# Tuning an antibody Fv against an NTF2 fold protein

Our target is an NTF2 fold domain-containing protein from Burkholderiales: MEISNIVHSEKMAAELAEVYIANIYGQKAAERQKPYLVTQVDGYWQVIGGMHKRQLGGTFEIHIAKDDGSILQLIHSR

Our starting antibody Fv: VH: EVQLVESGGGLVQPGGSLRLSCAASGFTFSSYSMSWVRQAPGKGLEWVATIFTSRGSTYYLDSVKGRFTISRDSSKNTLYLQMNSLRAEDTAVYYCAPNRHSRFAYWGQGTLVTVSS VL: DIQMTQSPSSLSASVGDRVTITCKASQNVFRLVAWYQQKPGKAPKTLIYLASRLHTGVPSRFSGSGSGTDFTLTISSLQPEDFATYFCLQSLATPSTFGQGTKVEIK

A model of the two together, with the target as the first chain:
């Protein structure tokens, strides 16, 4: 039996997004964009970093496959 | 059926301006980031600009920053590229390329921009 | 910027040959690599995305593999319509960058 739907909750999607963003853009970038906005989409999770008042720099948008947690798309605006 | 109809290319003198348009149909326009990709005669492909979906953030190739402006009008399903201060090196075929999941999912047939005296 | 380097720059092959094209990223791009085919005077066609996923309508003789920095496009049995130039693309970071292309010619 093949394991699928590994990323089956908002909580897990947010945690995995944090790991990806921290490793790609640094821990500070991941922390300062909390809390994350998580939206369930067919086949994947959309996780978007939060924008805070007077925040410099951009936010991330990452799409994470529900089945295996792989990155489908990654954008970091400034 | 996906259709992408580019227009607005032509011959222009250095320093001139052109506005490219790409009319799109056959997919949910708002769910795709939209890009312009160009190809100079006999050369490879070069990404020019993208407008992303979530907050409309725009990104540009360094050599066109400050001269080109990418925009879209979701009510008309149309992507634009305003090109100012054109240079000879901007001569290329310009493709409209919706992107999703880390690829250009569709490609227009291109519109030729020639910048020459 | 992330540089994508293709090998070879060109190759000659016969119908029925197995063709392998490689693309090396200057840094880890995970699996965010796509492959495109372009014939002279035509718009590119999307073949492979996310390193190994076949784009809709693409024949199964095309396959992709790799992760991290090393990526491969394979045509298992070259057909007459496959003579073209092939480009890889990374989409981890802006500017998205293409490889310089690999021209596949008839022998």
């Amino acid at each position: 039996m093949e394991i699928s739907n590994i990323v089956h909750s908002e909580k897990m999607a947010a945690e995995l997004a944090e790991v990806y963003i921290a490793n790609i853009y640094g821990q500070k970038a991941a922390e300062r964009q909390k809390p994350y906005l998580v939206t369930q989409v067919d086949g994947y999770w959309q996780v978007i970093g939060g924008m805070h008042k007077r925040q410099l720099g951009g936010t991330f948008e990452i799409h994470i496959a529900k089945d295996d947690g792989s990155i489908l798309q990654l954008i970091h605006s400034r | 059926e996906v259709q992408l109809v580019e227009s607005g290319g032509g011959l222009v003198q250095p320093g001139g301006s052109l506005r490219l348009s790409c009319a799109a149909s056959g997919f949910t326009f708002s769910s795709y980031s939209m890009s312009w990709v160009r190809q100079a005669p006999g050369k490879g492909l070069e990404w020019v600009a993208t407008i992303f979906t979530s907050r409309g953030s725009t990104y540009y190739l360094d050599s066109v920053k400050g001269r080109f402006t990418i925009s879209r009008d979701s009510s008309k399903n149309t992507l634009y590229l305003q090109m100012n201060s054109l240079r000879a090196e901007d001569t290329a075929v310009y493709y409209c390329a919706p992107n999703r999941h880390s690829r250009f999912a569709y490609w227009g047939q291109g519109t030729l921009v020639t910048v020459s005296s | 910027d992330i540089q994508m380097t293709q090998s070879p720059s060109s190759l000659s092959a016969s119908v029925g040959d197995r063709v392998t094209i490689t693309c090396k990223a200057s840094q880890n791009v995970f699996r965010l690599v796509a492959w495109y085919q372009q014939k002279p005077g035509k718009a590119p066609k999307t073949l492979i995305y996310l390193a190994s996923r076949l784009h809709t309508g693409v024949p199964s003789r095309f396959s992709g593999s790799g992760s991290g920095t090393d990526f491969t496009l394979t045509i298992s049995s070259l057909q007459p319509e496959d003579f073209a130039t092939y480009f890889c693309l990374q989409s981890l970071a802006t500017p998205s960058t293409f490889g310089q292309g690999t021209k596949v010619e008839i022998k």

The site is largely strand and loop. The light chain meets the target's hydrophobic Ile24, Ile71, Leu72 and Leu74, while the heavy chain reaches from target Tyr44 and Gln73 across to Glu61, Ile75 and Ser77. Numbering is sequential along each chain.

Every structure and verdict here is computed, and no affinity has been measured. Each variant is built on the incumbent, our best design so far, and judged against it.

## 1. Light-chain Leu50→Tyr and Arg53→Lys

Leu50 rests against target Leu72, which Arg53 only grazes. The predicted status of this pair is greatly diminished affinity. No reliable complex emerges, so we have no contacts to explain the loss.

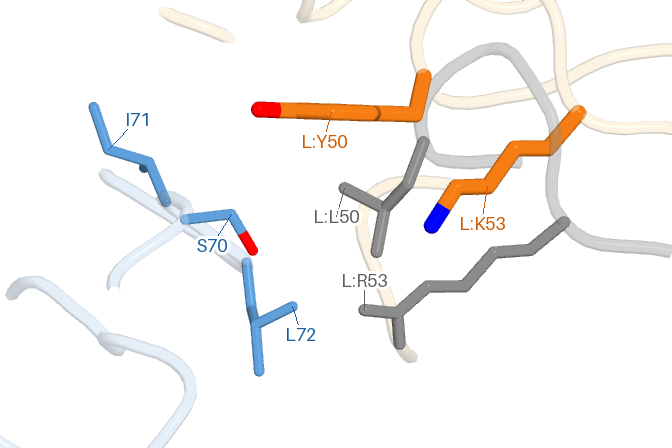
Light-chain Leu50→Tyr and Arg53→Lys beside target Ser70, Ile71 and Leu72, with old side chains gray, new ones orange and the target blue. Only one of the repeated predictions is pictured each time, with dashes for its possible hydrogen bonds; the discussion ignores those that don't recur across predictions.

## 2. Light-chain Leu50→Ile and Arg53→Gly

We change the same two neighbors of target Leu72. The predicted effect is unfavorable for binding. Ile50 still meets Leu72, while Gly53 makes no lasting contact. Leucine's shape may fit better, or the arginine may contribute; we cannot separate the two.

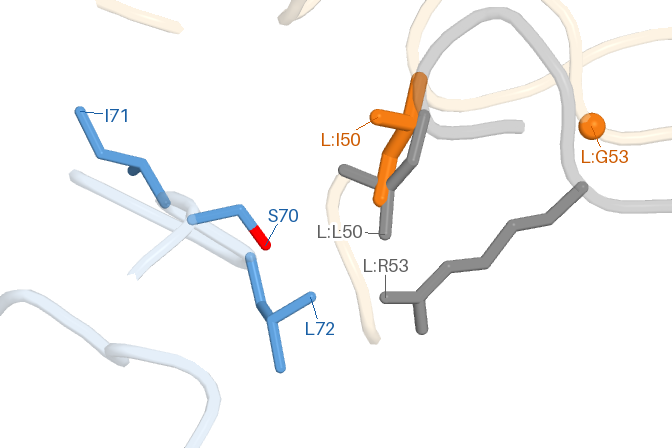
Light-chain Leu50→Ile and Arg53→Gly beside target Ser70, Ile71 and Leu72.

## 3. Heavy-chain Tyr59→Ser and Ser102→Tyr

Tyr59 lies against target His76 and Ser77, hydrogen-bonding to the latter's backbone. Ser102 bonds to the backbone of target Leu72. Our takeaway is that predicted binding deteriorates sharply. The model finds no convincing placement. Losing a broad ring or crowding a small polar site could each be responsible.

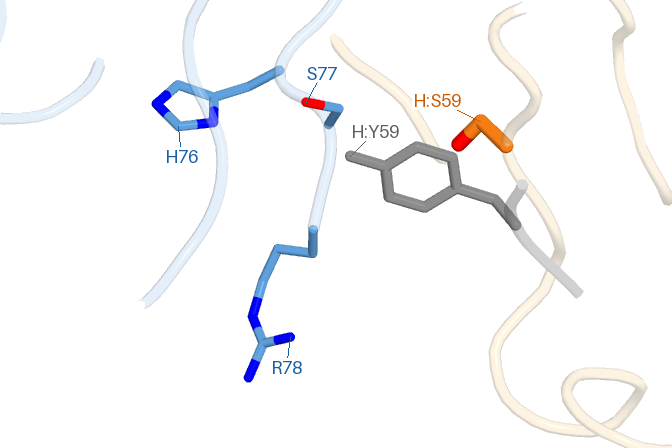
Heavy-chain Tyr59→Ser with target His76, Ser77 and Arg78.

## 4. Heavy-chain Ser57→Met and light-chain Leu92→Phe

Ser57 brushes target Ser77, and Leu92 sits against target Leu74. The computed outcome for target engagement is essentially no change. Met57 skims target Thr59 and Ile75, while Phe92 keeps Leu74 and adds Ile24. The extra hydrophobic bulk seems tolerated, but we keep neither change.

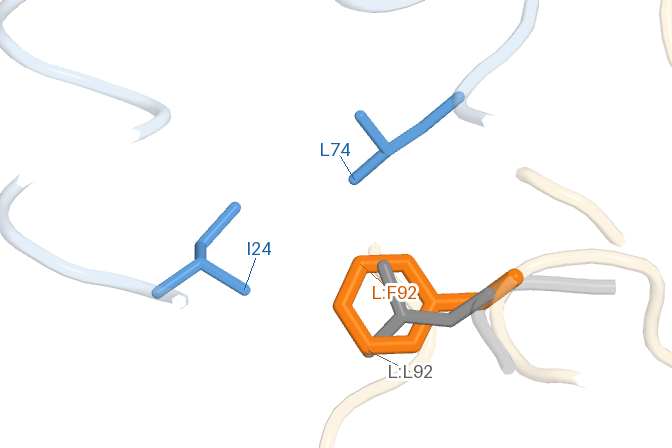
Light-chain Leu92→Phe with target Ile24 and Leu74.

## 5. Heavy-chain Thr53→Asn and Ser102→Thr

Thr53 lightly touches target Glu61, and Ser102 bonds to the target's Leu72 backbone. Carrying these changes, the binder is predicted to underperform the incumbent by a wide margin. There is no trustworthy structure to inspect. Threonine keeps the hydroxyl, but its added methyl may not fit, and Asn53 could equally be at fault.

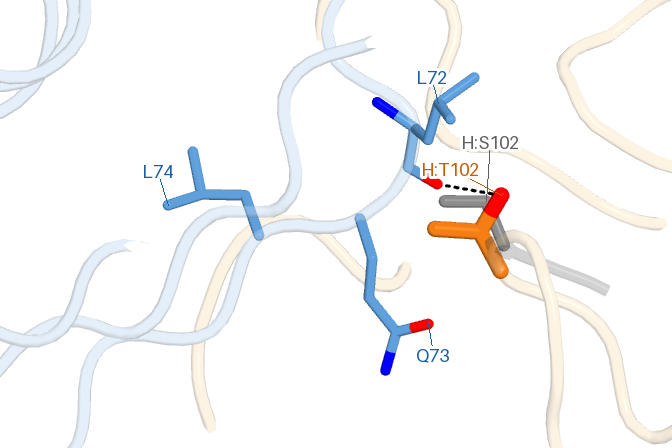
Heavy-chain Ser102→Thr with target Leu72, Gln73 and Leu74.

## 6. Heavy-chain Asn99→Tyr and light-chain Phe30→Tyr

Asn99 has no regular partner, and Phe30 contacts target Ile24 and Ile71. Versus the incumbent, this variant is expected to bind worse. The antibody moves, with Tyr99 against target Gln73 and Tyr30 touching Ile24 and bonding to the Asn23 backbone. Light-chain Leu32 loses target Ile71, so the new contacts may come at the expense of existing packing.

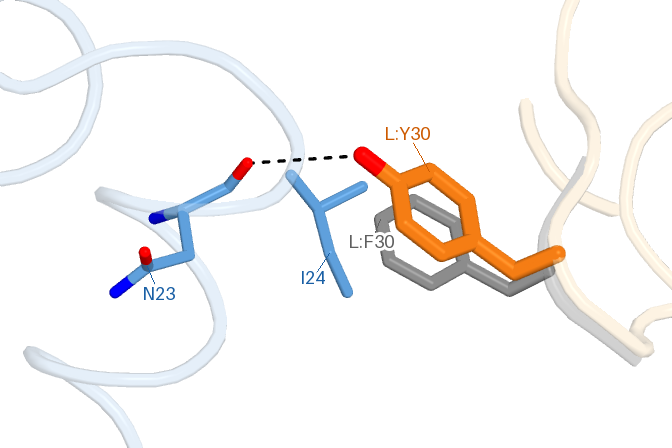
Light-chain Phe30→Tyr with target Asn23 and Ile24, the old binder overlaid on the new pose.

## 7. Heavy-chain Phe52→Leu and Ser102→Gly

Phe52 leans on target Ile75, and Ser102 supplies its bond to target Leu72. Predicted affinity is diminished. Leu52 still reaches Ile75, and Gly102 bonds to Leu72 backbone to backbone. The missing serine hydroxyl is a plausible cost, though this pair does not isolate it.

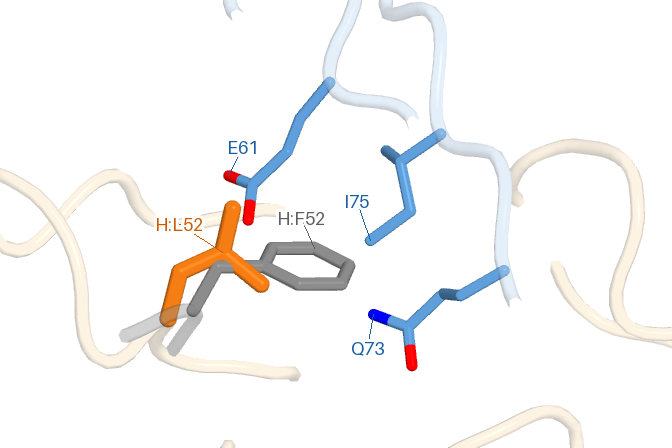
Heavy-chain Phe52→Leu with target Glu61, Gln73 and Ile75, the old binder overlaid on the new pose.

## 8. Light-chain Phe30→Tyr

Now we change only the ring that meets target Ile24 and Ile71. The modelled effect on binding is favorable. Tyr30 keeps both isoleucines and also reaches target Tyr20, probably extending the contact surface without disturbing it. This points to heavy-chain Tyr99, alone or in combination, as the trouble in variant 6. Tyr30 joins the incumbent.

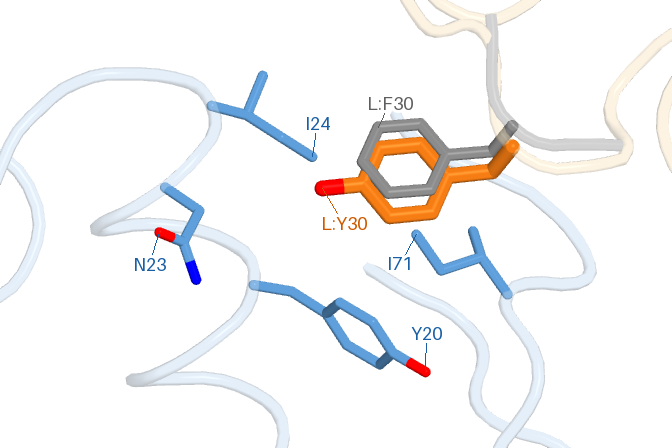
Light-chain Phe30→Tyr with target Tyr20, Asn23, Ile24 and Ile71.

## 9. Heavy-chain His101→Tyr and light-chain Ala93→Val

In this incumbent, His101 only brushes target Tyr44, Leu72 and Gln73, and Ala93 has no steady partner. The takeaway here is that predicted binding improves. Tyr101 settles against Tyr44 and Leu72, Val93 grazes target Ile24 and Tyr25, and heavy-chain Asn99 gains a bond to Gln73. Larger, less polar side chains may fill these gaps better. We carry both forward.

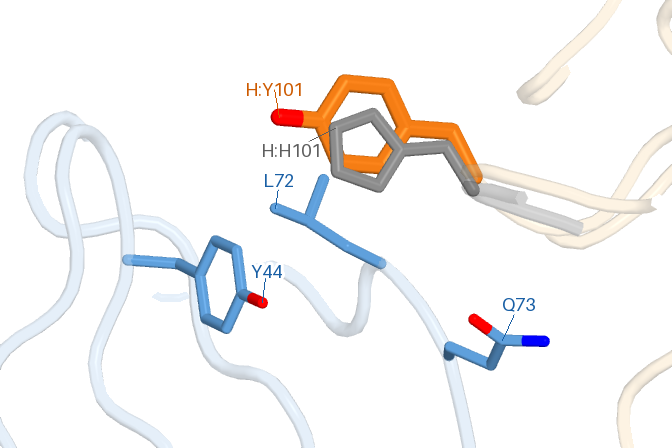
Heavy-chain His101→Tyr with target Tyr44, Leu72 and Gln73.

## 10. Light-chain Leu92→Val and Ser96→Tyr

Leu92 now touches target Ile24 and Leu74, while Ser96 holds nothing consistently. The computed outcome for engagement is a loss. Val92 bonds through its backbone to target Tyr25, and Tyr96 bonds to the Leu74 backbone. But leucine's packing disappears, as do the contacts of light-chain Tyr30 with target Tyr20 and heavy-chain Arg55 with target Thr59. In this setting, the losses apparently outweigh the gains.

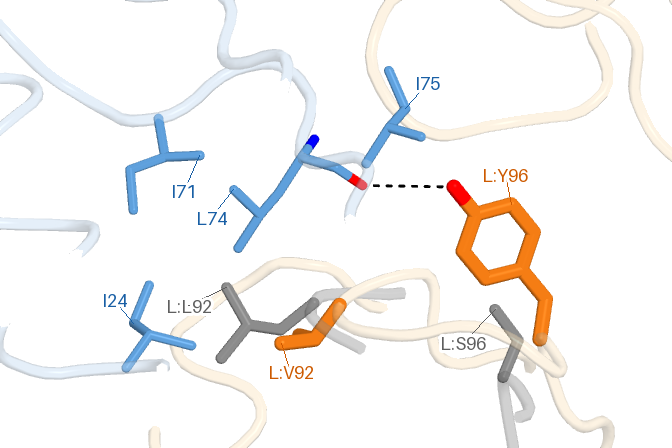
Light-chain Leu92→Val and Ser96→Tyr with target Ile24, Ile71, Leu74 and Ile75.

## 11. Heavy-chain Phe52→Thr and light-chain Leu92→Val

Phe52 rests on target Ile75, and Leu92 on target Ile24 and Leu74. This binder is predicted to outperform the incumbent. It sits differently: Thr52 meets target Glu61 and Ile75, and Val92 again bonds to Tyr25. Heavy-chain Thr53 gains bonds to target Gln46 and Glu61, while heavy-chain Ser54, Arg55 and Asn99 give up earlier ones. Removing the ring may let the loop settle closer to the strand. Both changes stay.

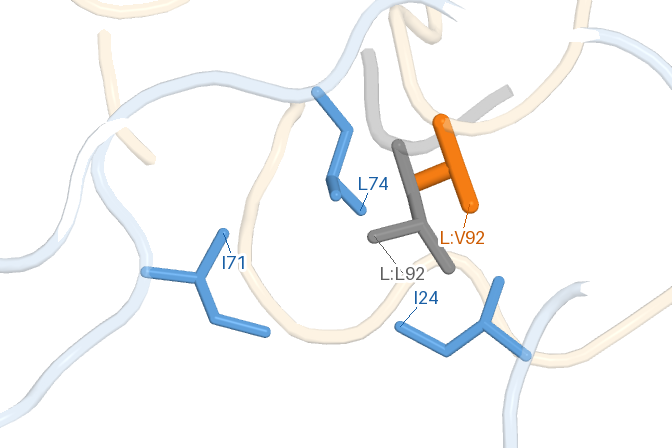
Light-chain Leu92→Val with target Ile24, Ile71 and Leu74.

## 12. Heavy-chain Thr50→Met and Arg55→Ser

Thr50 now contacts target Ile75, while Arg55 lies along target Ile48 and bonds to the Gly49 backbone. Against the incumbent, we get weaker predicted binding. Met50 keeps Ile75, but Ser55 has no lasting partner. Heavy-chain Thr53 loses contacts with target Glu61, and heavy-chain Ser57 leaves target Gly58, suggesting that the pair unsettles the loop.

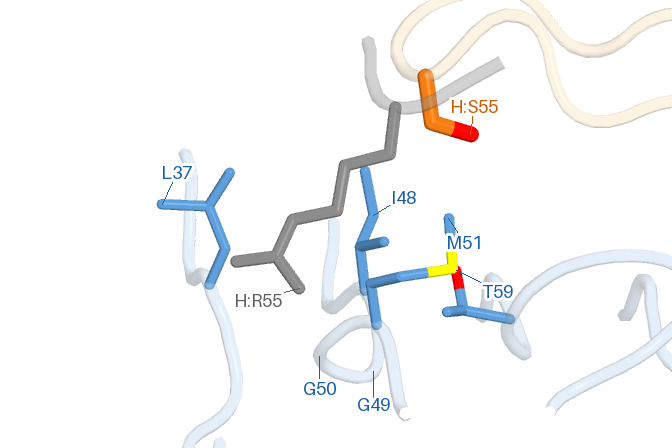
Heavy-chain Arg55→Ser with target Leu37, Ile48, Gly49, Gly50, Met51 and Thr59.

## 13. Heavy-chain Arg55→Gly and light-chain Ser96→Tyr

Arg55 again starts against target Ile48 and Gly49, and Ser96 is unengaged. Predicted affinity improves over the incumbent. Gly55 makes no steady contact, Tyr96 bonds to the target's Leu74 backbone, and heavy-chain Arg100 gains target Tyr44. So the arginine at 55 is dispensable here, perhaps because glycine eases the loop's turn. Light-chain Val92 and Tyr96, which lost together in variant 10, now succeed alongside a different heavy-chain loop. We keep both new changes.

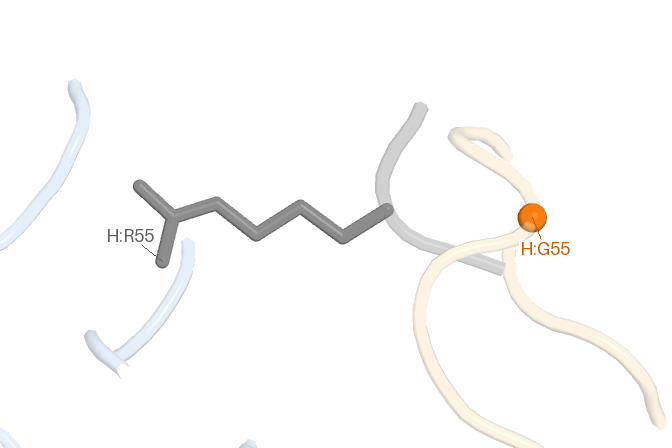
Heavy-chain Arg55→Gly, the old binder overlaid on the new pose, with no target residue close enough to draw.

## 14. Light-chain Ser91→Ala

Ser91 makes only glancing contact with target Leu74. The predicted effect is neutral for binding. Ala91 touches it just as lightly, so the hydroxyl seems to matter little. The incumbent stands.

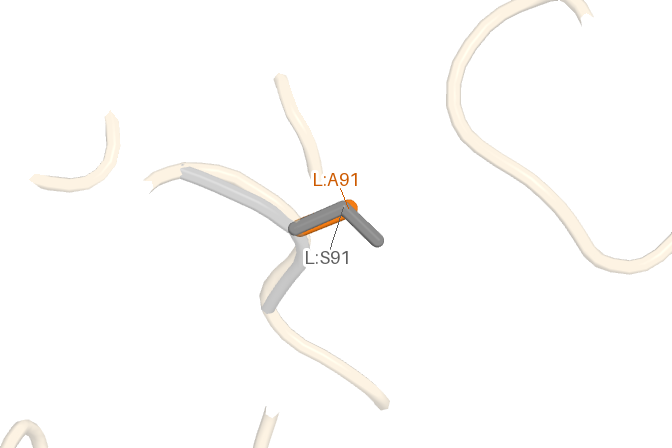
Light-chain Ser91→Ala, with no target residue close enough to draw.

## 15. Light-chain Leu32→Tyr and Val92→Tyr

Leu32 nestles against target Ile71 and Leu74, and Val92's backbone bonds to target Tyr25. The takeaway is a steep drop in predicted binding. Tyr32 bonds to the Ile71 backbone in place of the old packing, and Tyr92's backbone bonds to target His76. Heavy-chain Thr52 loses target Ile75. Two added rings may be too much for this patch, although phenylalanine at 92 was tolerated earlier.

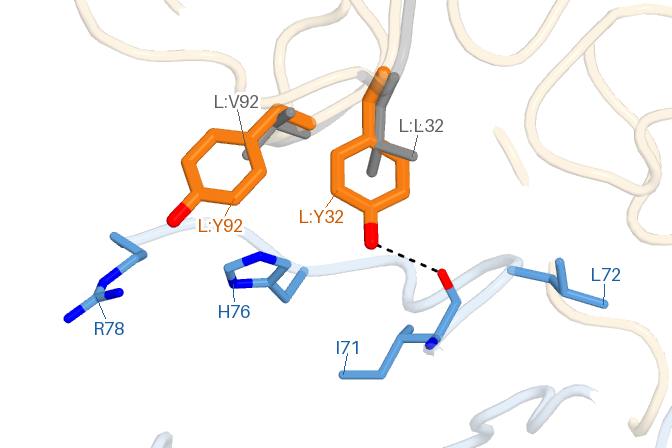
Light-chain Leu32→Tyr and Val92→Tyr with target Ile71, Leu72, His76 and Arg78, the old binder overlaid on the new pose.

## 16. Heavy-chain Thr52→Asn

Thr52 sits against target Ile75. Computed engagement of the target is about unchanged. Asn52 keeps that contact and adds a hydrogen bond to target Glu61. Either compact polar residue seems to suit this spot, and we stay with threonine.

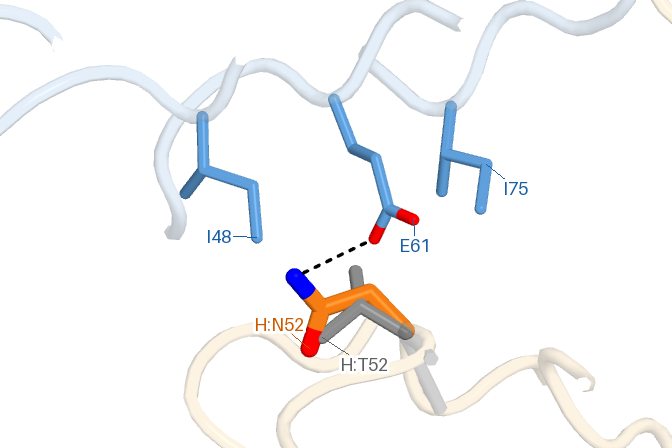
Heavy-chain Thr52→Asn with target Ile48, Glu61 and Ile75.

## 17. Light-chain Leu50→Phe and Val92→Ser

Leu50 contacts target Leu72, and Val92 makes its backbone bond to target Tyr25. This binder is predicted to fall far short of the incumbent. Ser92 keeps the bond, but the antibody is displaced: Phe50 meets target Ile24 instead, and heavy-chain Thr52 and Thr53 lose target Ile75 and Glu61. The ring may fit poorly against Leu72, though serine could share the blame.

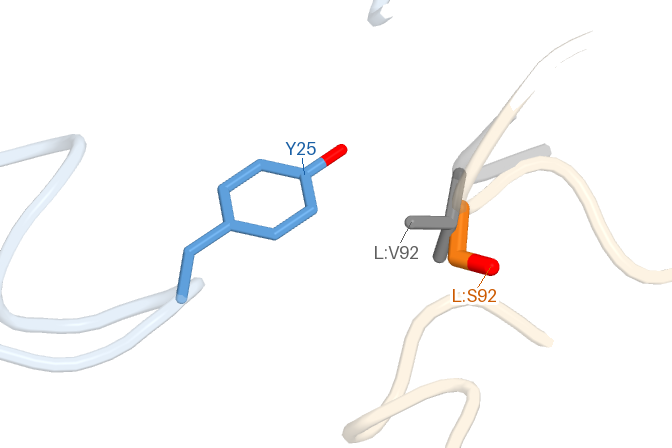
Light-chain Val92→Ser with target Tyr25, the old binder overlaid on the new pose.

## 18. Heavy-chain Ser102→Pro

Ser102 holds the target's Leu72 backbone through both its side chain and its own backbone. Versus the incumbent, this variant is expected to bind far worse. Pro102 has no stable contact, and the antibody shifts, again pulling heavy-chain Thr52 and Thr53 from their partners. Proline has neither a hydroxyl nor a backbone NH, so it probably removes an anchor.

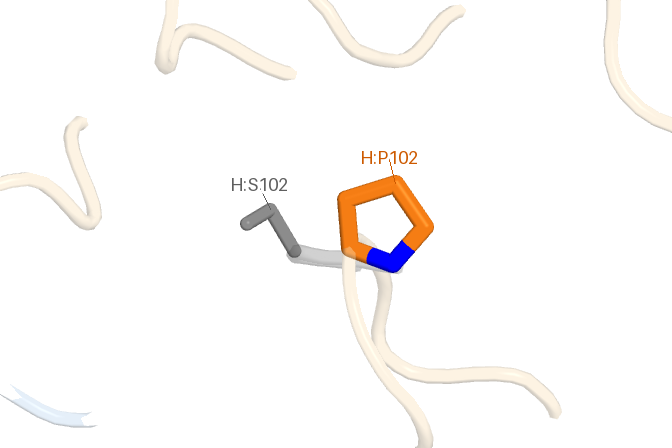
Heavy-chain Ser102→Pro, the old binder overlaid on the new pose, with no target residue close enough to draw.

## What this target wants

Our best design is variant 13: VH: EVQLVESGGGLVQPGGSLRLSCAASGFTFSSYSMSWVRQAPGKGLEWVATITTSGGSTYYLDSVKGRFTISRDSSKNTLYLQMNSLRAEDTAVYYCAPNRYSRFAYWGQGTLVTVSS VL: DIQMTQSPSSLSASVGDRVTITCKASQNVYRLVAWYQQKPGKAPKTLIYLASRLHTGVPSRFSGSGSGTDFTLTISSLQPEDFATYFCLQSVVTPYTFGQGTKVEIK

It carries heavy-chain Phe52→Thr, Arg55→Gly and His101→Tyr, with light-chain Phe30→Tyr, Leu92→Val, Ala93→Val and Ser96→Tyr. It is predicted to bind far better than the start, with a confidently modelled interface.

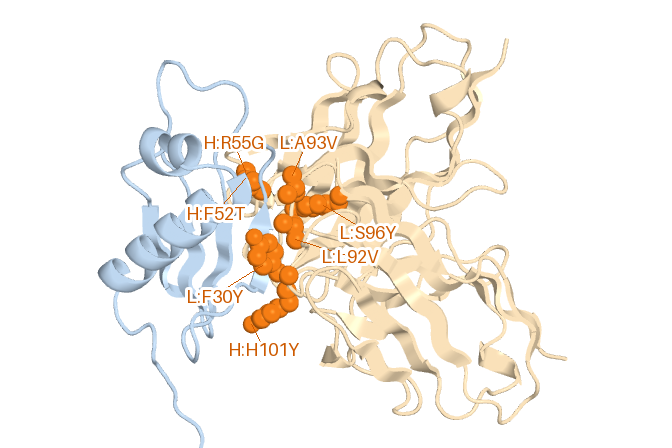
The final complex, with the target pale blue, the binder pale orange and side chains that differ from the start as orange spheres.

The predictions favor a binder that hydrogen-bonds along the target's backbone from Leu72 to His76 while covering the hydrophobic side chains nearby. Heavy-chain Ser102 holds Leu72, light-chain Tyr96 holds Leu74, and light-chain Thr94 holds His76.

They favor tyrosine at light-chain 30 against target Ile24, at heavy-chain 101 against target Tyr44 and Leu72, and at heavy-chain 59 across target Gly58 and Ile75 through Ser77. Leucines suit light-chain 32 and 50, over target Ile71, Leu74 and Leu72, and valines suit light-chain 92 and 93 beside target Tyr25. Near target Ile75 and Glu61, compact polar residues do well at heavy-chain 52 and 53.

The predictions discourage replacing heavy-chain Ser102, especially with proline, and putting rings at light-chain 32 or 50, though the light-chain evidence comes only from paired changes. They also warn us against trusting a new hydrogen bond by itself, since the same bond can appear in both a stronger and a weaker modelled design.